The target is a bacterial protein annotated as a putative M4 family peptidase. Its binding site is mostly loop, with nonpolar side chains set among acidic ones.

Target sequence: MKKQISLAILALSMATAAQARPMVLDGLEYLPEAKISVEQAQAIAKKAYPGVVVEQALEKKPGGSGLRYSFDVESHHITHEIAIDAKTGAVLQNVRETASDDDGGE

Starting design, a helical minibinder of 94 residues: SIDEMIDLYQQIKRNRNNPEKMNQLIKKLLPLLQDRLEERAEEIRRRKRSKRGRRRYERIEIAMRVVKMLEAGEIDDWSIILEILKHIIAVLQA

Predicted complex (target, then binder):
């Protein structure tokens, strides 16, 4: 089924979404084990602490299902580390991050 | 090019209801991702060996491994595949 429309669709797509640099997800190799998407988990984290996500990772740690997304969400110069169970969507952690060395936010 | 990869990703995303077309588009995207990841790994290896360069190289190496998982058909959830593709492109843009 192969010949049909693919070529025409490619010709019509001129997406040039030039935006701010996208955020890397550390722990990418664990995504196949997740049952909720990064996008779903981010939405849950922002509901728990509204702000801008400045860092994200997928980690294997004890607690919950054993696999969690970790988001640093910043609002008004206060950052919370929010952990979302990657299989159930449960909020496993929501703590204010104490001031530690900043790597320059690169 | 990165623009071509982003365009293909957007096309895959718009064709969620057409598995055959998604597969066709993914088959086009994966070699482009692999080629560019290999180029970036080589560039980083030739540059200074810093903590930041080492972290970037590790991310590239993980991304290449995940592309191989996609090529092998080891991941069959379309929403997870889309997220993986998005974040591999993010590694290339970082």
């Amino acid at each position: 089924m192969k010949k049909q429309i693919s070529l025409a669709i490619l010709a019509l797509s001129m997406a040039t979404a030039a935006q701010a640099r996208p955020m890397v997800l550390d722990g990418l190799e664990y995504l196949p084990e997740a049952k909720i998407s990064v996008e779903q988990a981010q939405a849950i984290a922002k509901k728990a602490y509204p702000g801008v996500v400045v860092e994200q990772a997928l980690e294997k740690k004890p607690g919950g299902s054993g696999l969690r997304y970790s988001f640093d969400v910043e609002s008004h110069h206060i950052t919370h580390e929010i952990a979302i169970d990657a299989k159930t969507g449960a909020v496993l952690q929501n703590v204010r991050e104490t001031a530690s060395d900043d790597d320059g936010g690169e | 090019s990165i623009d071509e990869m982003i365009d293909l990703y957007q096309q895959i995303k718009r064709n969620r209801n057409n598995p055959e077309k998604m597969n066709q588009l993914i088959k086009k995207l994966l070699p482009l991702l692999q080629d560019r990841l290999e180029e970036r790994a080589e560039e980083i290896r030739r540059r200074k060996r810093s903590k930041r360069g080492r972290r970037r190289y590790e991310r590239i190496e993980i991304a290449m491994r995940v592309v191989k998982m996609l090529e092998a058909g080891e991941i069959d959830d379309w929403s997870i595949i889309l997220e993986i593709l998005k974040h591999i492109i993010a590694v290339l843009q970082a």

At the outset, the binder's third helix meets target V24, D26, L28, E29 and E55, while its fourth lies against residues including L25, L31, P32 and V38. Structures and effects on binding alike are computed, not measured, and reflect how a structure prediction model judges the interface. Each round starts from the working design, the best so far.

Are E20->L and K21->A deleterious to binding?

No, they are predicted to be neutral and are not kept. The modelled pose shifts, but neither position in the binder's second helix holds a lasting target contact before or after.

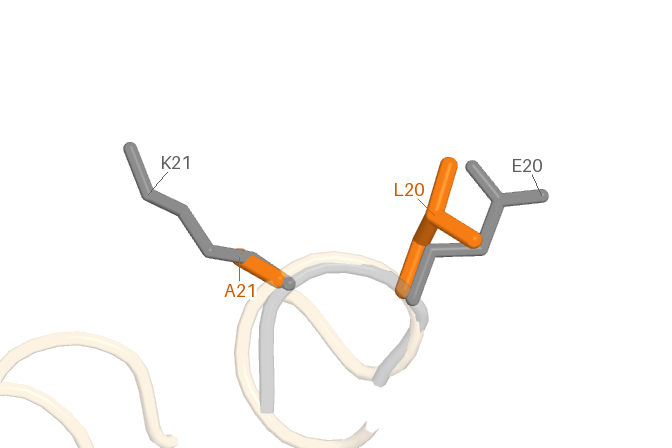
E20->L and K21->A, with the old binder laid onto the new pose: old side chains are gray, new ones orange, and target residues, blue in other close-ups, are too distant to draw. Each close-up shows one of several predicted models, with close polar atoms joined by dashes; the text follows the consensus of the predictions, so the two can differ.

Do I62->M and R65->L undermine what the working design does well?

Yes, predicted binding suffers badly. Binder I62 rests against target E29, whereas R65 has no stable partner. The variant cannot be placed reliably, so a poorer fit or the loss of positive charge near an acidic surface is only a possible cause.

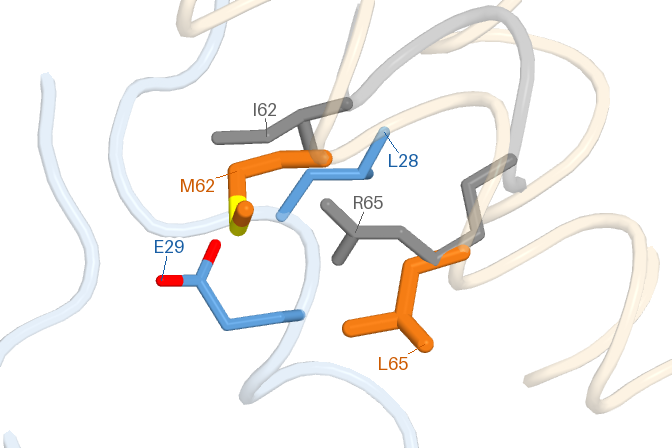
I62->M and R65->L beside target L28 and E29.

Does binding rise after Q11->S, R59->Y and E83->V?

No, it is predicted to fall steeply, and no dependable pose emerges. Binder R59 touches target V24 and forms a salt bridge with D26, which tyrosine cannot reproduce. Binder Q11 lies outside the interface, but E83 meets target S37 and V38, so its replacement may also matter.

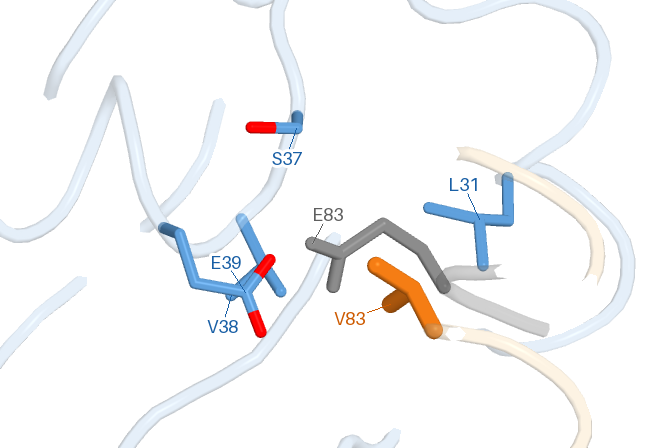
E83->V with target L31, S37, V38 and E39.

Which direction does binding move with K21->E and R59->K?

Downward in the prediction, with the pose unresolved. Lysine keeps the charge that binder R59 offers target D26, though with less reach. Binder K21 has no regular partner, but reversing its charge may be unfavorable against an acidic target.

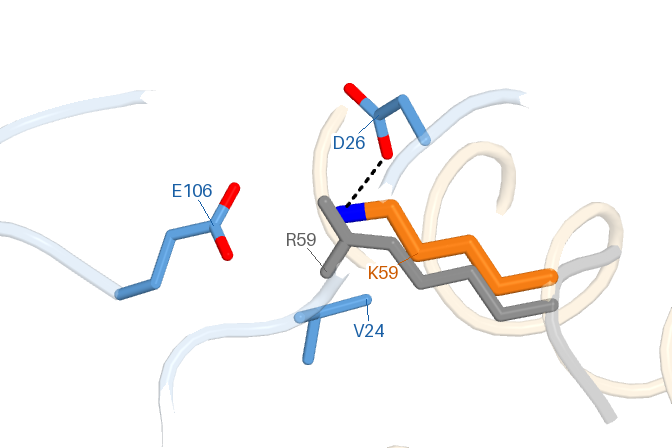
R59->K with target V24, D26 and E106.

Is the version with Q11->E, V66->K and H87->F a better binder than the working design?

No, it is predicted to be far poorer. Binder V66 leans on target L28 and E29, and binder H87 on target L25 and V38. Lysine may sit badly beside the leucine, but without a trustworthy pose or separate substitutions, the cause stays open.

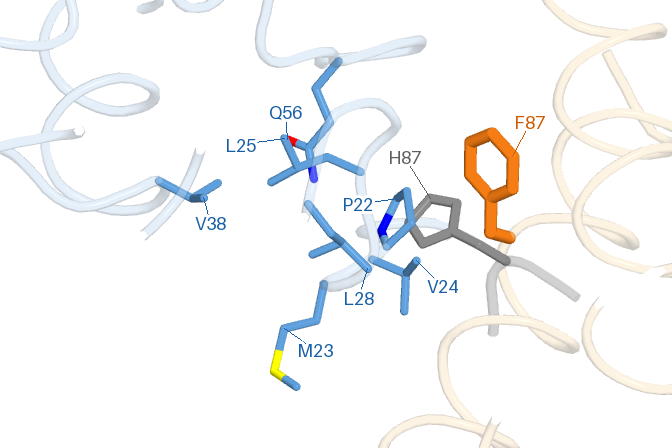
H87->F among target residues including V24, L25, L28 and V38.

Are E20->N, R59->L and R65->M harmful to binding?

Yes, the computed loss is large, and the binder's placement becomes uncertain. Of these binder residues, only R59 consistently engages the target. Leucine cannot form its salt bridge to target D26, a plausible source of the damage.

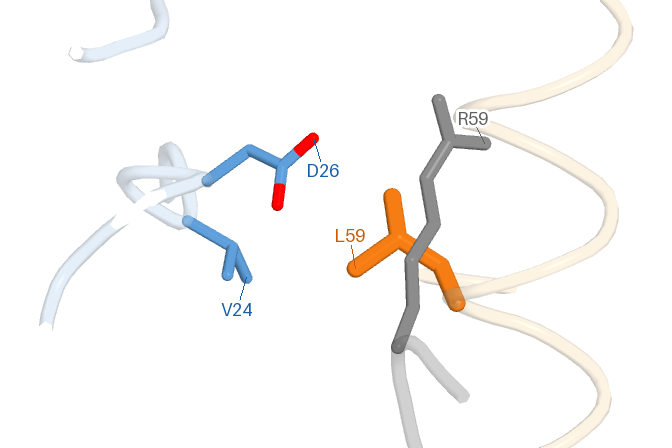
R59->L near target V24 and D26.

Do R59->K and E83->D undermine the working design?

No, predicted binding keeps pace, though they are not adopted. Binder K59 retains target V24 and D26, so lysine can serve here. The shorter binder D83 keeps target S37 and V38, adding L31 and a hydrogen bond to the V38 backbone. The shifted pose also gains contacts with target P32 and A34, but binder R55 loses its salt bridges, so gains and losses may cancel.

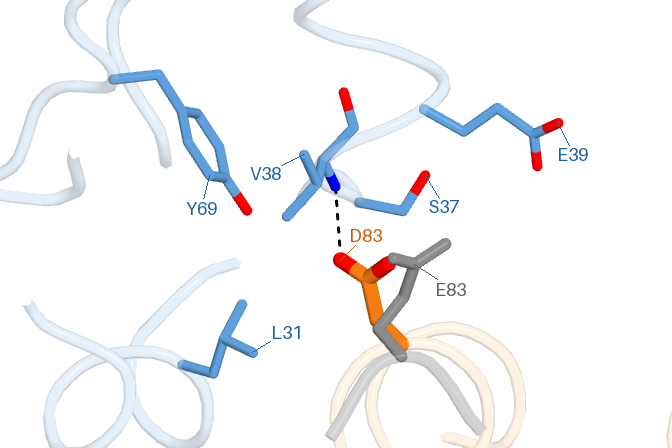
E83->D with target L31, S37, V38, E39 and Y69.

Does binding rise after I62->F, R65->K and A94->P?

No, the prediction falls sharply and offers no reliable pose. Phenylalanine may be too bulky where binder I62 meets target E29. Binder R65 has no firm contact and A94 only grazes target V24, though neither substitution can be cleared.

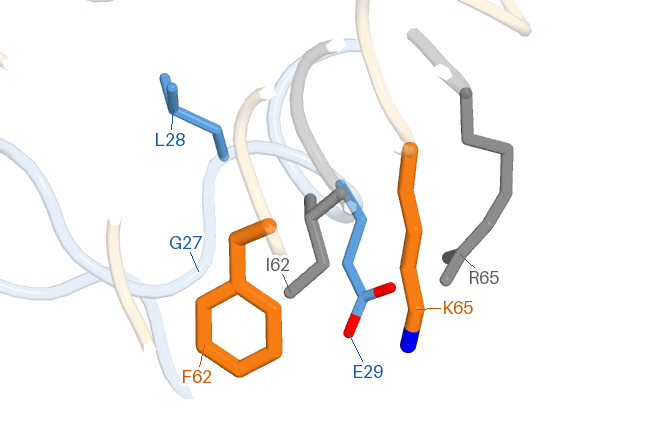
I62->F and R65->K beside target G27, L28 and E29.

Which way does binding move with R14->T, R55->N and I62->L?

Far downward in the model, which cannot settle on a pose. Neutral asparagine cannot make binder R55's salt bridges to target D26 and E55. Leucine also reshapes the side chain facing target E29, and replacing binder R14 removes charge away from the site, so the blame may be shared.

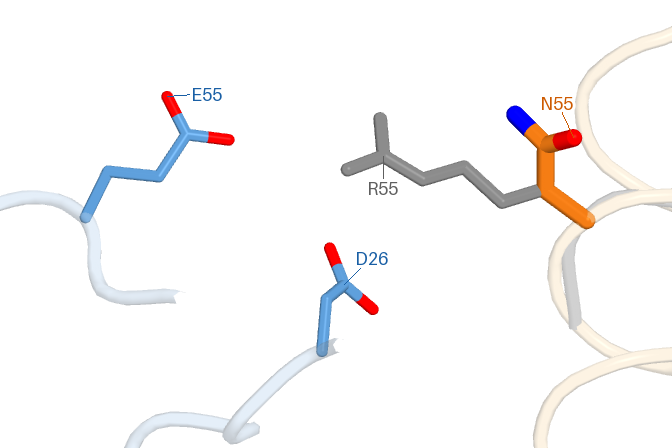
R55->N with target D26 and E55, the variant laid onto the earlier design's pose.

Is the version with R47->M and H87->Y a better binder than the working design?

Yes, it is predicted to be far better and becomes the working design. In a shifted pose, binder Y87 keeps histidine's contacts with target L25 and V38 and also reaches V24. Its larger ring probably covers this nonpolar patch more fully. Binder position 47 stays out of contact, making tyrosine the likelier contributor, although the two are not separated.

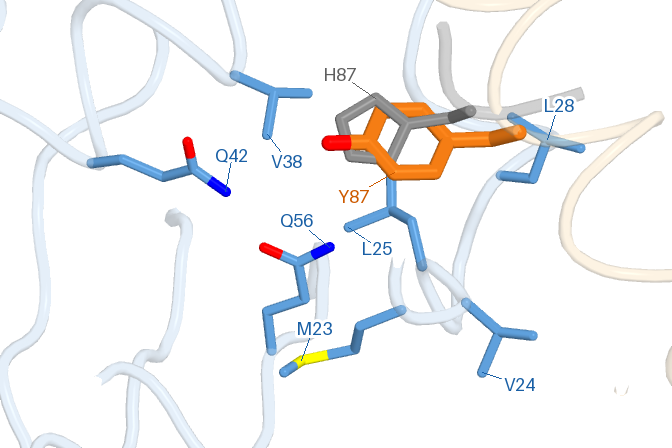
H87->Y among target residues including V24, L25, V38 and Q56.

Are E83->K, Q93->P and A94->D deleterious to binding?

Yes, strongly so in the prediction. Binder K83 and K86 gain salt bridges to target E39, and binder D94 gains one to target R21. However, binder E83's packing and its hydrogen bonds to the backbone of target V38 and E39 disappear, as does binder Q93's backbone hydrogen bond to target R21. The new charge pairs apparently do not compensate.

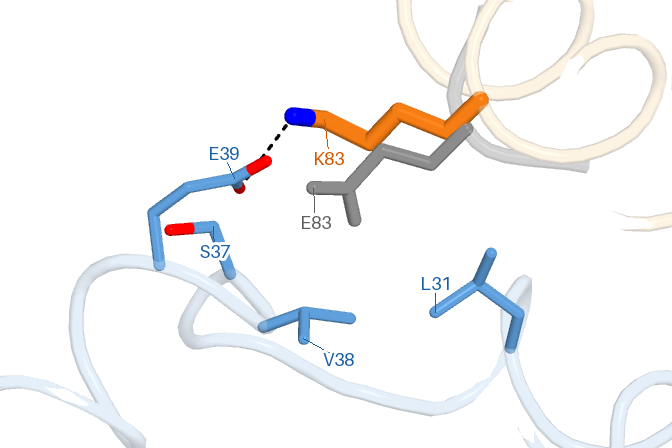
E83->K with target L31, S37, V38 and E39.

Do N23->Q, S50->T and Y87->Q undermine the working design?

Yes, modelled binding is much weaker. Binder positions 23 and 50 remain off the interface. Binder Q87 touches target L25 and L28 but gives up V24 and V38, while binder E83 loses its hydrogen bonds to the target backbone. The ring may therefore help seat the neighboring helical turn.

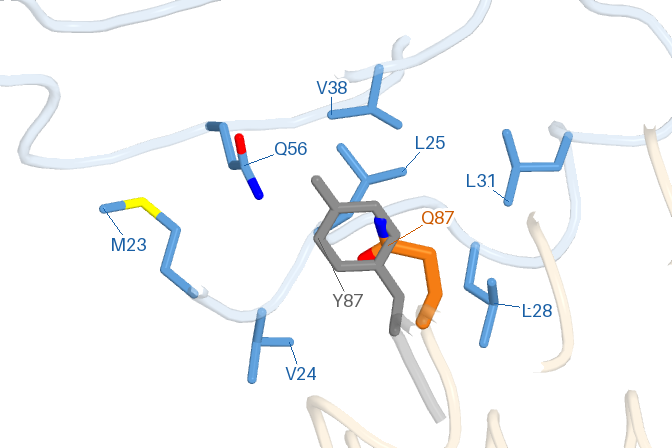
Y87->Q among target residues including V24, L25, L28 and V38.

Does binding rise after G53->N, R56->L and Y87->H?

No, it is expected to fall. Binder positions 53 and 56 have no lasting partners. The restored histidine meets target L25 and L28, and both it and binder E83 lose hold of target V38. Since binder M47 is still present, this strengthens the case for tyrosine.

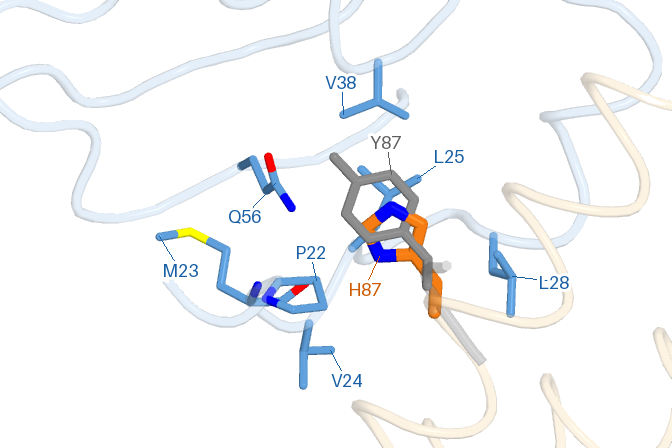
Y87->H among target residues including V24, L25, L28 and V38.

Which direction does binding move with R59->S and R65->I?

Sharply downward, by computation. Binder S59, short and uncharged, loses both the contact with target V24 and the salt bridge to D26. Binder R65 only brushes target E29 and I65 makes no contact, so position 59 is the likelier cause.

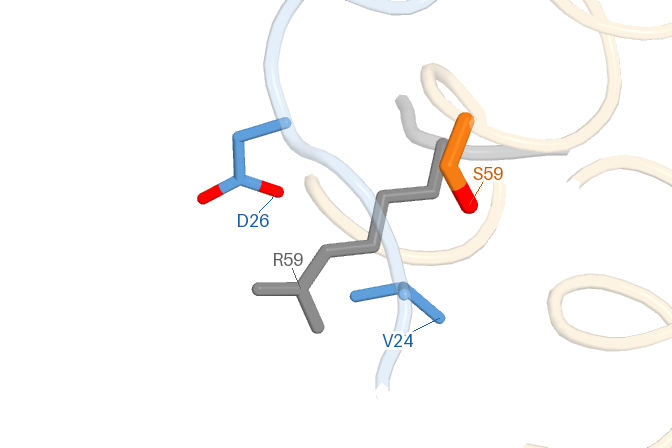
R59->S near target V24 and D26.

Is the version with E83->T and Y87->L a better binder?

No, it is predicted to be poorer. Binder T83 merely skims target L31 and V38, without glutamate's hydrogen bonds to the backbone. Binder L87 keeps target L25 but trades V24 and V38 for L28. Nonpolar character alone may not replace the ring, though either substitution could explain the decline.

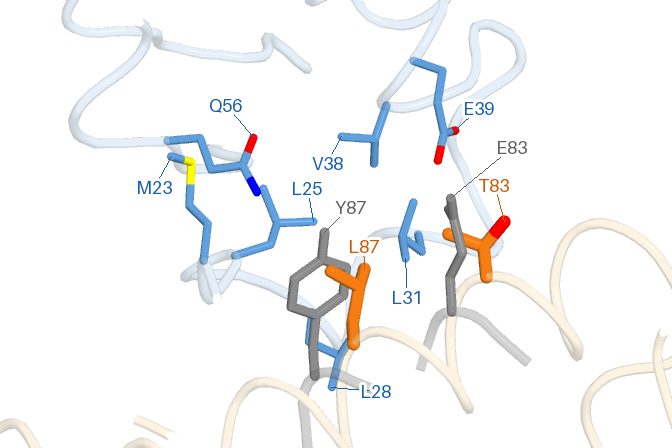
Y87->L and E83->T with target residues including L25, L28, L31 and V38.

Are I2->V, N23->Q and I80->T deleterious to binding?

No, they are predicted to be advantageous, and all are carried forward. Binder positions 2 and 23 make no persistent target contact. Binder I80 sits against target L31, whereas the smaller, polar T80 only grazes L31 and P32. Binder E83 also loses its hydrogen bond to the target E39 backbone. These contacts do not explain the gain.

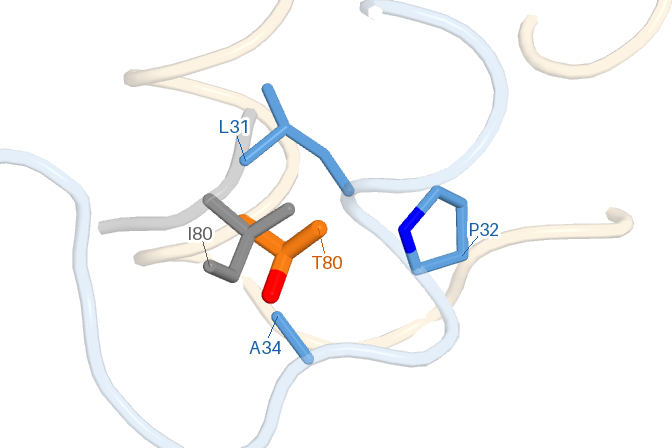
I80->T beside target L31, P32 and A34.

Do R52->K, A63->M and A94->W undermine the working design?

Yes, predicted binding drops greatly despite new contacts. Binder K52 stays clear, M63 presses on target L28, and binder W94 lies against target R21 and P22, hydrogen bonding to the backbone of Q19 and A20. But the pose shifts: binder I84 leaves target L31 and P32, and binder A90 leaves target P22. The added bulk may pry the fourth helix from its seat.

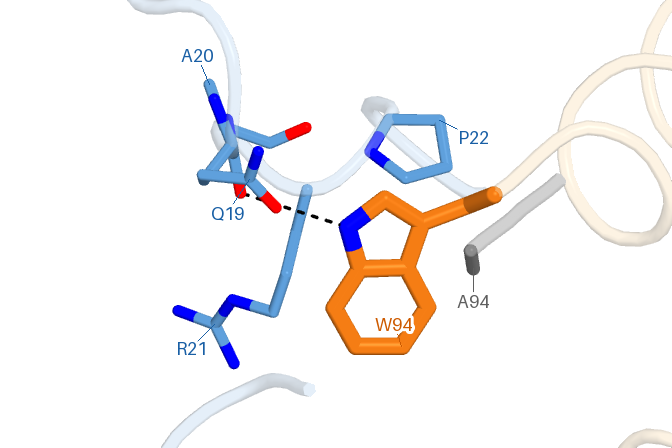
A94->W with target Q19, A20, R21 and P22, the old binder laid onto the new pose.

Which design is best overall?

It carries I2->V, N23->Q, R47->M, I80->T and H87->Y, and is predicted to bind far better than the start, with a confidently modelled interface.

Final sequence: SVDEMIDLYQQIKRNRNNPEKMQQLIKKLLPLLQDRLEERAEEIRRMKRSKRGRRRYERIEIAMRVVKMLEAGEIDDWSTILEILKYIIAVLQA

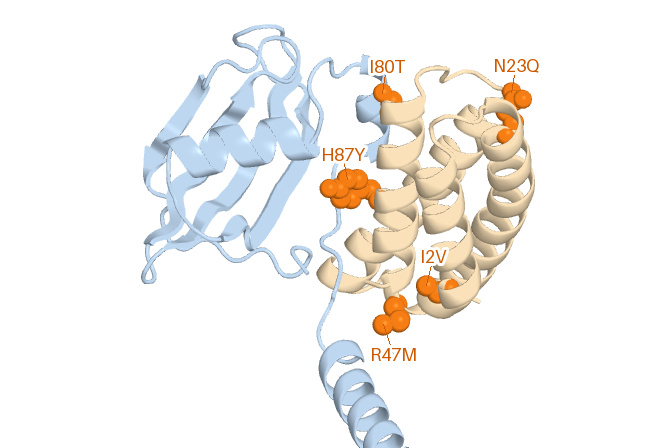
The whole final complex, with the target pale blue, the binder pale orange and side chains that differ from the start as orange spheres.

What does this target want from a binder?

On the binder's third helix, the predictions favor long, positive side chains: R55 for target D26 and E55, and R59 for target V24 and D26, with lysine tolerated at 59 in one combination. Compact, branched I62 and V66 on the binder suit the surface at target E29.

On the fourth helix, they favor tyrosine at 87 over target L25 and V38, and an acidic residue at 83 that accepts a hydrogen bond from the target V38 backbone, despite nearby E39. Binder K86 pairs with that glutamate. Nonpolar binder I84 and loop residue I75 cover the target's L31 and P32 patch, while small A90 on the binder fits against target P22 and V24.

Because substitutions come in groups, individual preferences remain inferences. The predictions argue against removing positive charge at binder 55 or 59, replacing I62 or Y87, giving up the acid at 83, or enlarging 63 and 94 together. They favor preserving the existing fit over adding contacts that displace it.